Interviewer: The target is a DUF2963 domain-containing protein from Candidatus Phytoplasma sp. AldY-WA1: MKFKKHTRKHGYKIIEEYNSNNQLIKQTTYYTDDKTIWYITEYNEHGKLIKETTYNFDGTINCIKEFNEDKKIIKKTCYYFNYKTI

The starting binder is an antibody Fv, numbered sequentially along each chain: VH: EVQLQQSGPDLVKPGASVKISCKTSGYTFTNYVMHWVKQSHGKSLEWIGGIYPKKDATSYNQKFKDKATMTVDKSSSTGYMELRSLTSEDSAVYYCTRSPVNPSSLYAFDYWGQGTLVTVSS VL: DIQMTQTTSSLSASLGDRVTITCSASQGIDYMLNWYQQKPDGTVKLLIYYASKLHSGVPSRFSGSGSGTDYSLTISNLEPEDIATYYCQQYDSLVWTFGGGTKLEIK

Predicted complex (target, then binder):
């Protein structure tokens, strides 16, 4: 990671992280409280989405999705039924 | 018994604003996310957004980000949605509903208000 | 956004019939699908959550099934109180979306 850029889009706080080639590798988007993470997207060195982590309103993890180069989900871990079924 | 009771119907002029209330009872208001849903005449349901009263955290459908503002009053267990710059396209029934804050065995809009009809005169 | 499609907008059936309402998503949603009933007076109730789980107080004649992109709601023994419009809803994507609804009529 080379640098972070703070931005705001549609009222949401966003932190963007770039590599040494000025390519976006990670974006963190917050709920409107500017404290609770809403979702995180991660990109490879070719600008392709490889991972998305979404969070519930209380800050706990909702789902983690991993993608192939065609933007198809290859792995998905959600903390719904599996998290609470024991 | 969980209840979400909405304010009565509104007839309003173009360009005006309207504020719809959703008074809740039968559950701990701050433990659930309140959501708002639009149903245009003869059309499907559209999620507008959700607000978590404990943190004042909101998430909006981007389609409604510049139209709707959600707020809560924790002391009265009441949520509000204000619609501004009204046009005929805003004429619809608006519902409040709730969901759990995070998944457990159920993650859905399990209880709904009765709906509030908003009519924007031409 | 994930598009939810209910291709049948209106359905007529007789009392006692088995009725199936379908819903398809523009991409896989991994059972993250709910079904709602809207009565003619506008009252909305949750029927089914997580594709197949029956909400408390919902009659056992209602059931849900499906996987991937294709889901269905079945009413095994149609009763007069089942006159309503039925909506599917996905919660896999960041913007939660509903199907267009299927209006169920008797006769």
């Amino acid at each position: 990671m080379k640098f972070k850029k703070h931005t705001r889009k549609h009222g949401y706080k966003i932190i963007e992280e770039y590599n040494s080639n000025n390519q976006l590798i990670k974006q963190t988007t917050y709920y409107t409280d500017d404290k609770t993470i809403w979702y995180i997207t991660e990109y490879n060195e070719h600008g392709k989405l490889i991972k998305e982590t979404t969070y519930n309103f209380d800050g706990t993890i909702n789902c983690i999705k991993e993608f192939n180069e065609d933007k198809k989900i290859i792995k998905k871990t959600c903390y719904y039924f599996n998290y609470k079924t024991i | 018994e969980v209840q979400l009771q909405q304010s009565g119907p509104d007839l309003v002029k173009p360009g005006a604003s309207v504020k719809i209330s959703c008074k809740t009872s039968g559950y701990t208001f701050t433990n659930y996310v309140m959501h708002w849903v639009k149903q245009s005449h003869g059309k499907s349901l559209e999620w507008i957004g959700g607000i978590y009263p404990k943190k004042d955290a909101t998430s909006y459908n981007q389609k409604f980000k510049d139209k709707a503002t959600m707020t809560v009053d924790k002391s009265s267990s009441t949520g509000y949605m204000e619609l501004r710059s009204l046009t005929s396209e805003d004429s619809a029934v608006y519902y409040c509903t709730r969901s759990p804050v995070n998944p457990s065995s159920l993650y859905a809009f399990d209880y709904w208000g009765q709906g509030t009809l908003v009519t924007v005169s031409s | 956004d994930i598009q939810m499609t209910q291709t049948t907008s209106s359905l007529s059936a007789s009392l006692g019939d088995r009725v199936t309402i379908t819903c398809s998503a523009s991409q896989g949603i991994d059972y993250m699908l709910n079904w709602y009933q809207q009565k003619p007076d506008g009252t909305v109730k949750l029927l089914i959550y997580y594709a197949s789980k029956l909400h408390s107080g919902v009659p056992s004649r209602f059931s849900g099934s499906g996987s991937g992109t294709d889901y269905s709601l079945t009413i095994s023994n149609l009763e007069p109180e089942d006159i309503a419009t039925y909506y599917c809803q996905q919660y896999d994507s960041l913007v939660w979306t509903f199907g267009g609804g299927t209006k169920l009529e008797i006769k």

Where do they meet?

Designer: On a sheet and its adjoining loops. VH gathers around target Phe57 and Asp58, while VL reaches target Lys65, Lys76, Tyr80 and Phe81. Binder residues carry a VH or VL label, and all others are the target's. Every structure and effect here comes from computational prediction, not measurement.

Interviewer: Does VH Lys54→Ser make the association less stable?

Designer: Yes, it is predicted to be less stable. The lysine has no consistent target contact, and the mutant cannot be placed reliably, so contacts don't explain the loss.

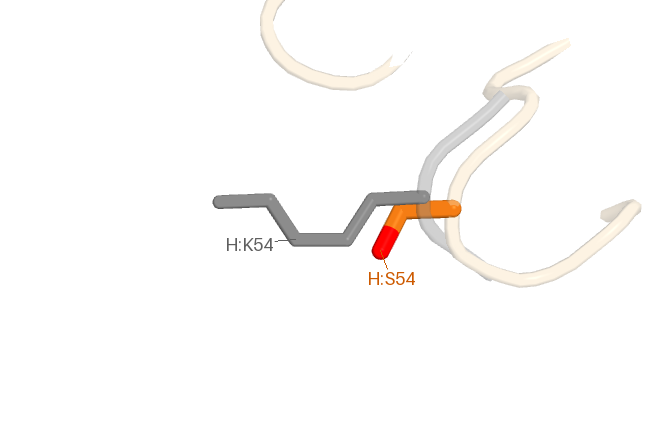
VH Lys54→Ser has no target residue near enough to draw; close-ups show old side chains gray, new ones orange and target residues blue. Only one of the repeated predictions is pictured each time, with dashes for its possible hydrogen bonds; a bond that most other predictions lack is treated as absent in the text.

Interviewer: What does VH Ala57→Tyr do to affinity?

Designer: It lowers predicted affinity. The alanine rests against Tyr31. A large ring may not fit there, though the mutant's placement is too uncertain to tell.

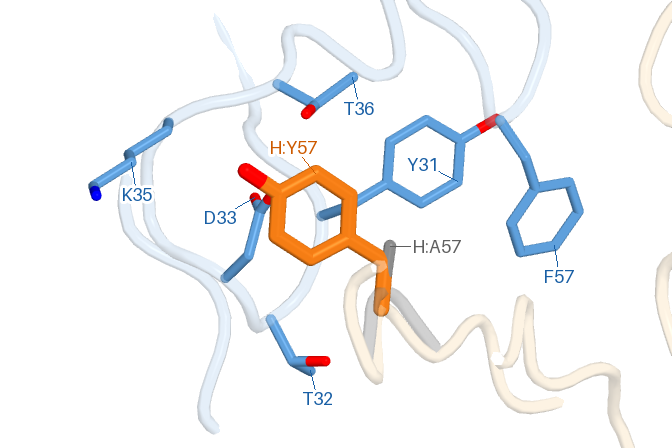
VH Ala57→Tyr is overlaid on the earlier pose, near target Tyr31, Thr36 and Phe57.

Interviewer: Does VH Ile51→Gln make it bind better?

Designer: Yes, predicted binding rises greatly, making this the best design so far. Isoleucine has no steady contact and glutamine only grazes Phe57, but the binder shifts. VH His35 meets Phe57 and VH Lys55 gains contacts with Lys35 and Asp58, while hydrogen bonds to Thr32 and Tyr12 go. The benefit probably comes indirectly, from this repositioning.

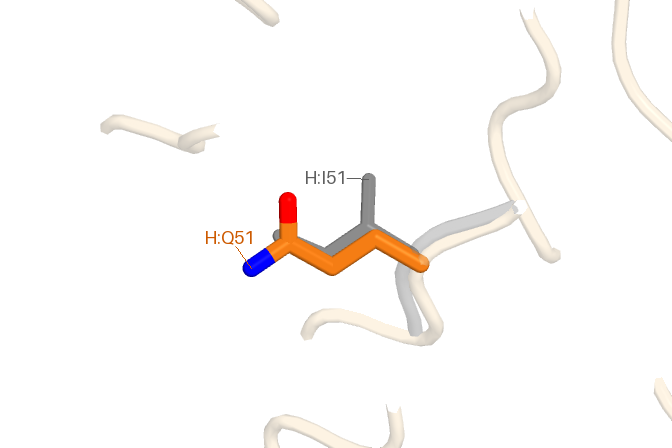
VH Ile51→Gln is shown with the old binder overlaid on the new pose.

Interviewer: Would VH Ser59→Asn compromise the hold on the target?

Designer: Unlikely; the modelled hold tightens, and the edit is kept. Asparagine retains serine's contacts with Tyr31 and Phe57 and adds Trp38, so its longer side chain may fill this aromatic patch better. Elsewhere, VL Tyr50 and VL Lys53 regain Phe81.

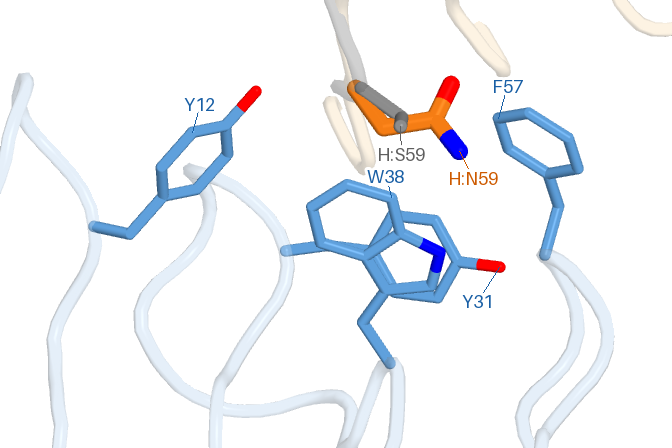
VH Ser59→Asn is shown near target Tyr31, Trp38 and Phe57, with the old binder overlaid on the new pose.

Interviewer: If built, would a VH Val33→Ile mutant beat the best design so far?

Designer: Probably not; it is predicted to fall short. Either side chain touches Phe57, but with isoleucine, VH His35 loses that ring. The extra carbon may crowd a snug fit.

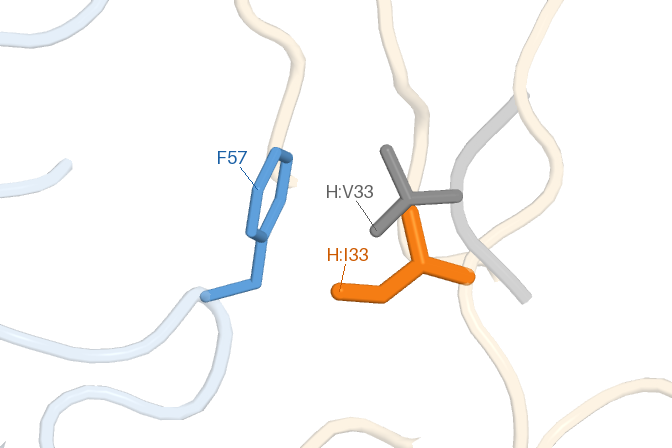
VH Val33→Ile sits beside target Phe57.

Interviewer: What does VL Met32→Gly do to binding?

Designer: It weakens predicted binding. Methionine lies across Lys76, Cys78 and Tyr80, and glycine has no side chain to cover that surface. The salt bridge from VL Asp92 to Lys65 also disappears.

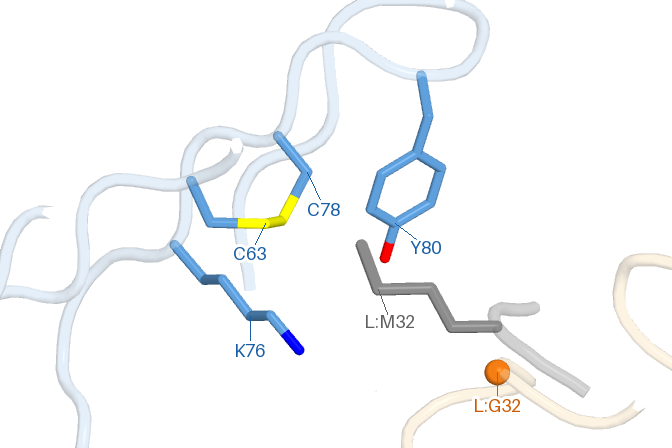
VL Met32→Gly faces target Lys76, Cys78 and Tyr80.

Interviewer: Does VH Tyr52→Leu destabilize the association?

Designer: Yes, the computed association is far less stable. Leucine still touches Phe57 and Asp58, but VH His35 loses Phe57 and VL Asp92 loses its salt bridge to Lys65. A broad, flat ring may support the arrangement in a way a branched side chain cannot.

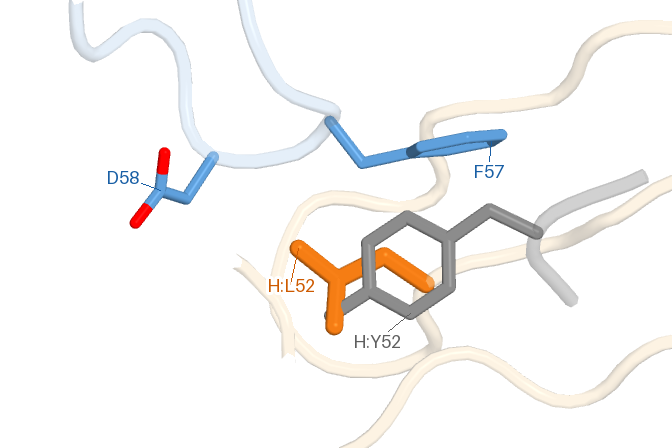
VH Tyr52→Leu lies beside target Phe57 and Asp58.

Interviewer: What do VH Asn31→Asp and VH Pro103→Ser together do to affinity?

Designer: They raise predicted affinity, and both carry forward. Serine keeps proline's packing against Tyr80 and backbone bond with Phe81, adding hydrogen bonds to Asn62 and the Tyr79 backbone. VH Val101 also gains a backbone bond with Phe57. VH position 31 has no steady contact either way, so serine seems the likelier contributor, but the pair doesn't isolate it.

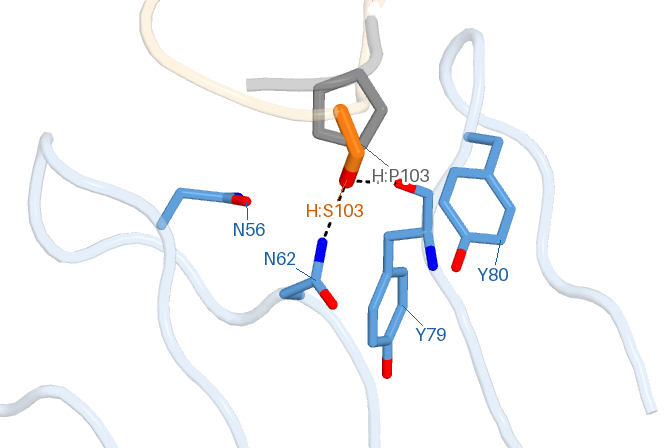
VH Pro103→Ser appears among target Asn56, Asn62, Tyr79 and Tyr80.

Interviewer: Do VH Tyr52→His and VL Lys53→Arg improve binding?

Designer: No, the mutant is predicted to bind far worse. Histidine keeps Phe57 but loses Asp58, and arginine gives up lysine's contact with Phe81. As with leucine, VH His35 leaves Phe57, which suggests a need for tyrosine, though either edit could be responsible.

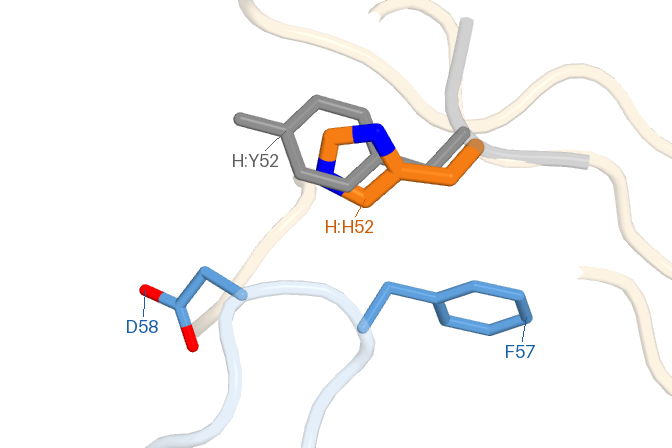
VH Tyr52→His is shown with target Phe57 and Asp58.

Interviewer: Would VH Asn102→Tyr compromise the hold?

Designer: Unlikely; the expected hold is about the same, and asparagine stays. Tyrosine gives up contact with Asn56 and a hydrogen bond to Asp58, but reaches Phe81. Nearby backbone bonds to Phe57 and Phe81 also go, so new packing may just offset lost polar contacts.

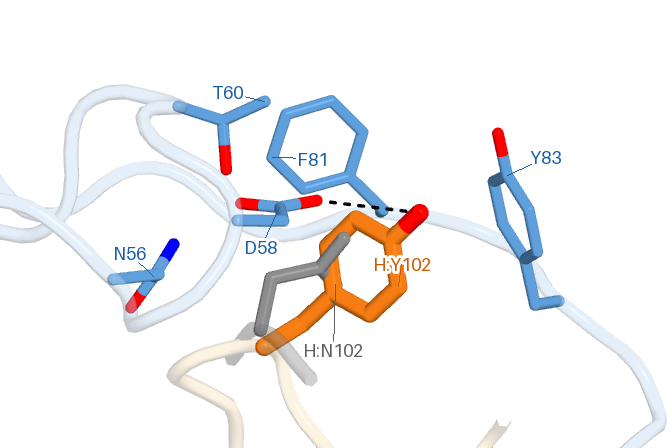
VH Asn102→Tyr lies near target Asn56, Asp58 and Phe81.

Interviewer: Would a mutant with VH Lys55→Ser and VL Tyr49→Val beat the best design so far?

Designer: Probably not; they are predicted to be even, so neither edit is kept. Lysine hydrogen-bonds to Thr36 and leans on Asp58, whereas serine only brushes Asp33 and Phe57. Valine loses tyrosine's contact with Phe81, but VH Leu106 picks up that ring, perhaps compensating.

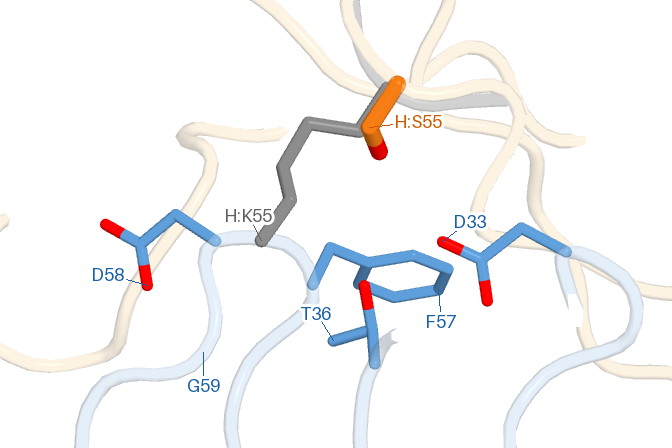
VH Lys55→Ser appears with target Asp33, Thr36, Phe57 and Asp58.

Interviewer: What does VL Leu94→Pro do to binding?

Designer: It weakens modelled binding. Leucine spans Trp38 and Tyr39, while proline reaches only Trp38, and VH contacts around Thr32 rearrange. Proline is probably too short or too rigid to cover this aromatic surface.

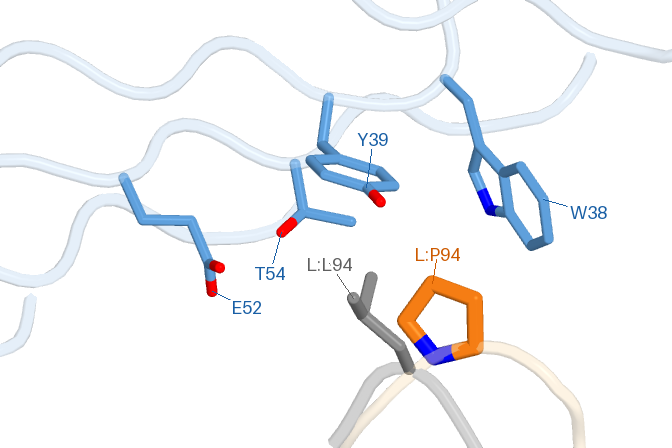
VL Leu94→Pro faces target Trp38 and Tyr39.

Interviewer: Do VH Gly50→Leu and VL Leu94→Gln make the association less stable?

Designer: Yes, much less stable in the prediction, with no dependable placement. The glycine lies just within reach of Phe57, so leucine may crowd it, while glutamine puts a polar group where leucine covers Trp38 and Tyr39. Their effects can't be separated.

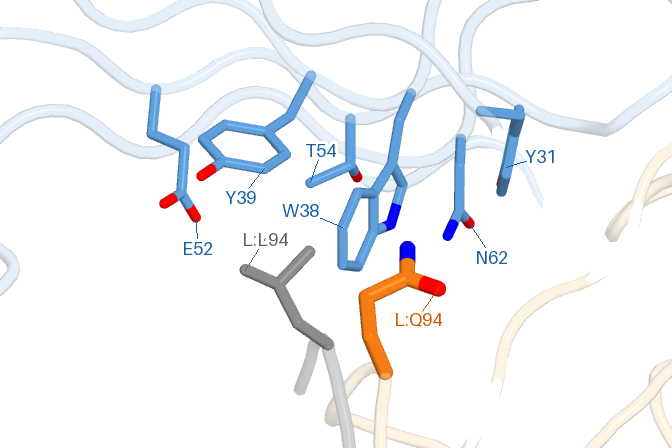
VL Leu94→Gln is shown with target Tyr31, Trp38 and Tyr39.

Interviewer: How does VL Asp30→Arg affect affinity?

Designer: It lowers computed affinity. Aspartate forms a salt bridge with Lys76. Arginine still touches that lysine, but sets positive charge beside positive charge, a likely reason for the drop.

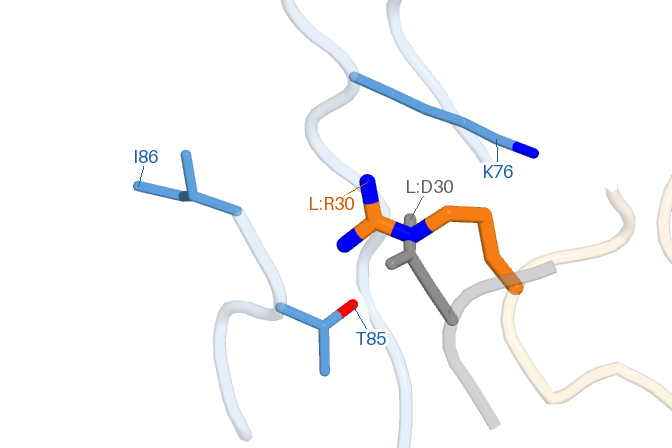
VL Asp30→Arg sits near target Lys76, Thr85 and Ile86.

Interviewer: Do VL Met32→Leu and VL Trp96→Phe make it bind better?

Designer: No, predicted binding is worse. Leucine keeps Tyr80 but loses Cys78, and phenylalanine loses tryptophan's faint touch on Phe57. Together with the glycine mutant, this suggests methionine's reach matters, although neither edit is isolated here.

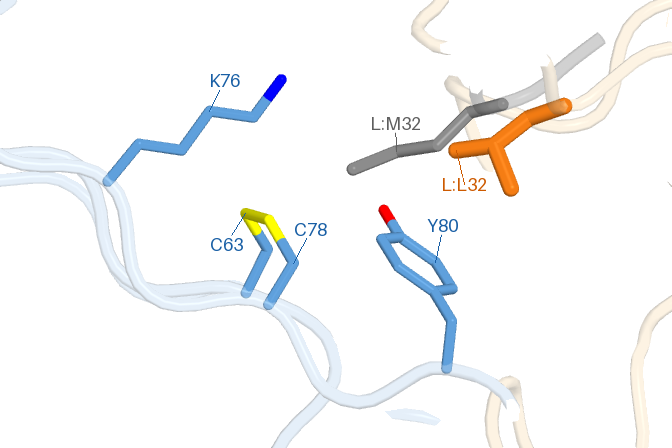
VL Met32→Leu faces target Lys76, Cys78 and Tyr80.

Interviewer: Would VH Ser103→Asn loosen the hold?

Designer: Unlikely; the hold is predicted to tighten, and this becomes the best design so far. Asparagine keeps the Asn62 hydrogen bond and Tyr80 packing, trading bonds with Tyr79 and Phe81 for one from its backbone to Asn56. VH Tyr107 now engages Asn56 and Phe57, and VH Leu106 reaches Tyr80, so the whole loop may sit better.

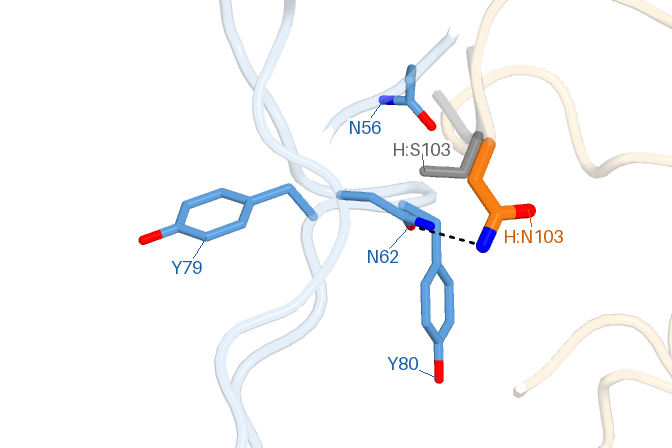
VH Ser103→Asn appears among target Asn56, Asn62, Tyr79 and Tyr80.

Interviewer: If built, would VH Leu106→His outdo that design?

Designer: Probably not; they are level in predicted binding, so leucine stays. Histidine loses leucine's contacts with Tyr80 and Phe81, and the contacts don't explain why that costs so little.

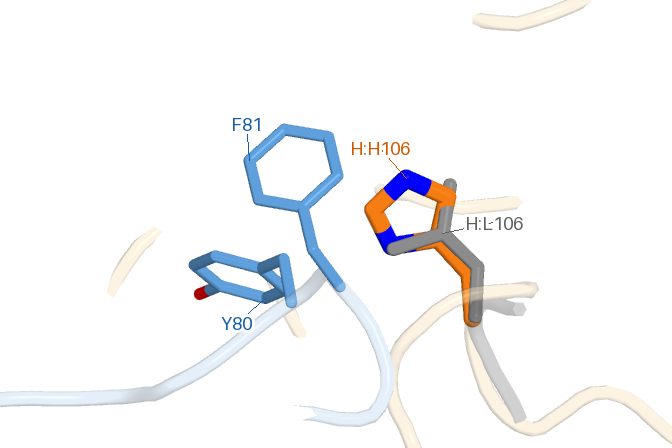
VH Leu106→His is shown with target Tyr80 and Phe81.

Interviewer: What does VH Asp56→Tyr do to binding?

Designer: Nothing notable; predicted binding holds steady, and aspartate stays. It only skims Thr32 and Asp33, and tyrosine only skims Asp33, which suggests a peripheral position. VH Lys55 loses its Thr36 bond and Asp58 packing without evident cost.

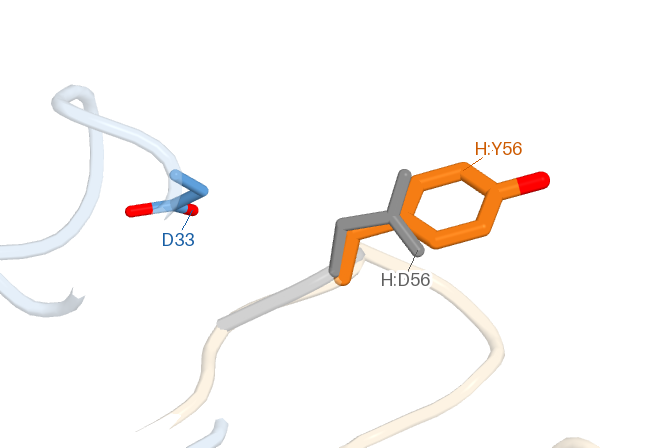
VH Asp56→Tyr lies beside target Asp33.

Interviewer: Which design is best overall?

Designer: The one combining VH Asn31→Asp, VH Ile51→Gln, VH Ser59→Asn and VH Pro103→Asn, reached by way of serine. It has a confidently modelled interface and is predicted to bind far better than the start: VH: EVQLQQSGPDLVKPGASVKISCKTSGYTFTDYVMHWVKQSHGKSLEWIGGQYPKKDATNYNQKFKDKATMTVDKSSSTGYMELRSLTSEDSAVYYCTRSPVNNSSLYAFDYWGQGTLVTVSS VL: DIQMTQTTSSLSASLGDRVTITCSASQGIDYMLNWYQQKPDGTVKLLIYYASKLHSGVPSRFSGSGSGTDYSLTISNLEPEDIATYYCQQYDSLVWTFGGGTKLEIK

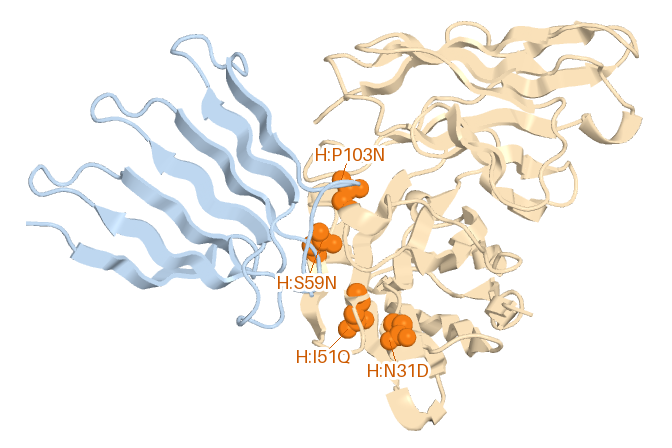
The final complex shows the target pale blue and the binder pale orange, with side chains that differ from the start as orange spheres.

Interviewer: So what does this target want from a binder?

Designer: The predictions favor a close fit around Phe57 and Asp58, with compact VH Val33, aromatic VH Tyr52 and VH His35 alongside, apparently helped indirectly by VH Gln51. They favor modest polar side chains on either side: VH Asn59 against Tyr31 and Trp38, and VH Asn103 hydrogen-bonding to Asn56 and Asn62. From VL, they favor long, flexible VL Met32 over Cys78 and Tyr80, hydrophobic VL Leu94 on Trp38 and Tyr39, and acidic VL Asp30 beside Lys76, which VL Asp92 also pairs with.

VH positions 55, 56, 102 and 106 and VL position 49 tolerate the replacements tried. The predictions argue against extra bulk at VH positions 33 and 57, serine at VH position 54, giving up VH Tyr52, shortening VL Met32 or VL Leu94, and placing positive charge opposite target Lys76.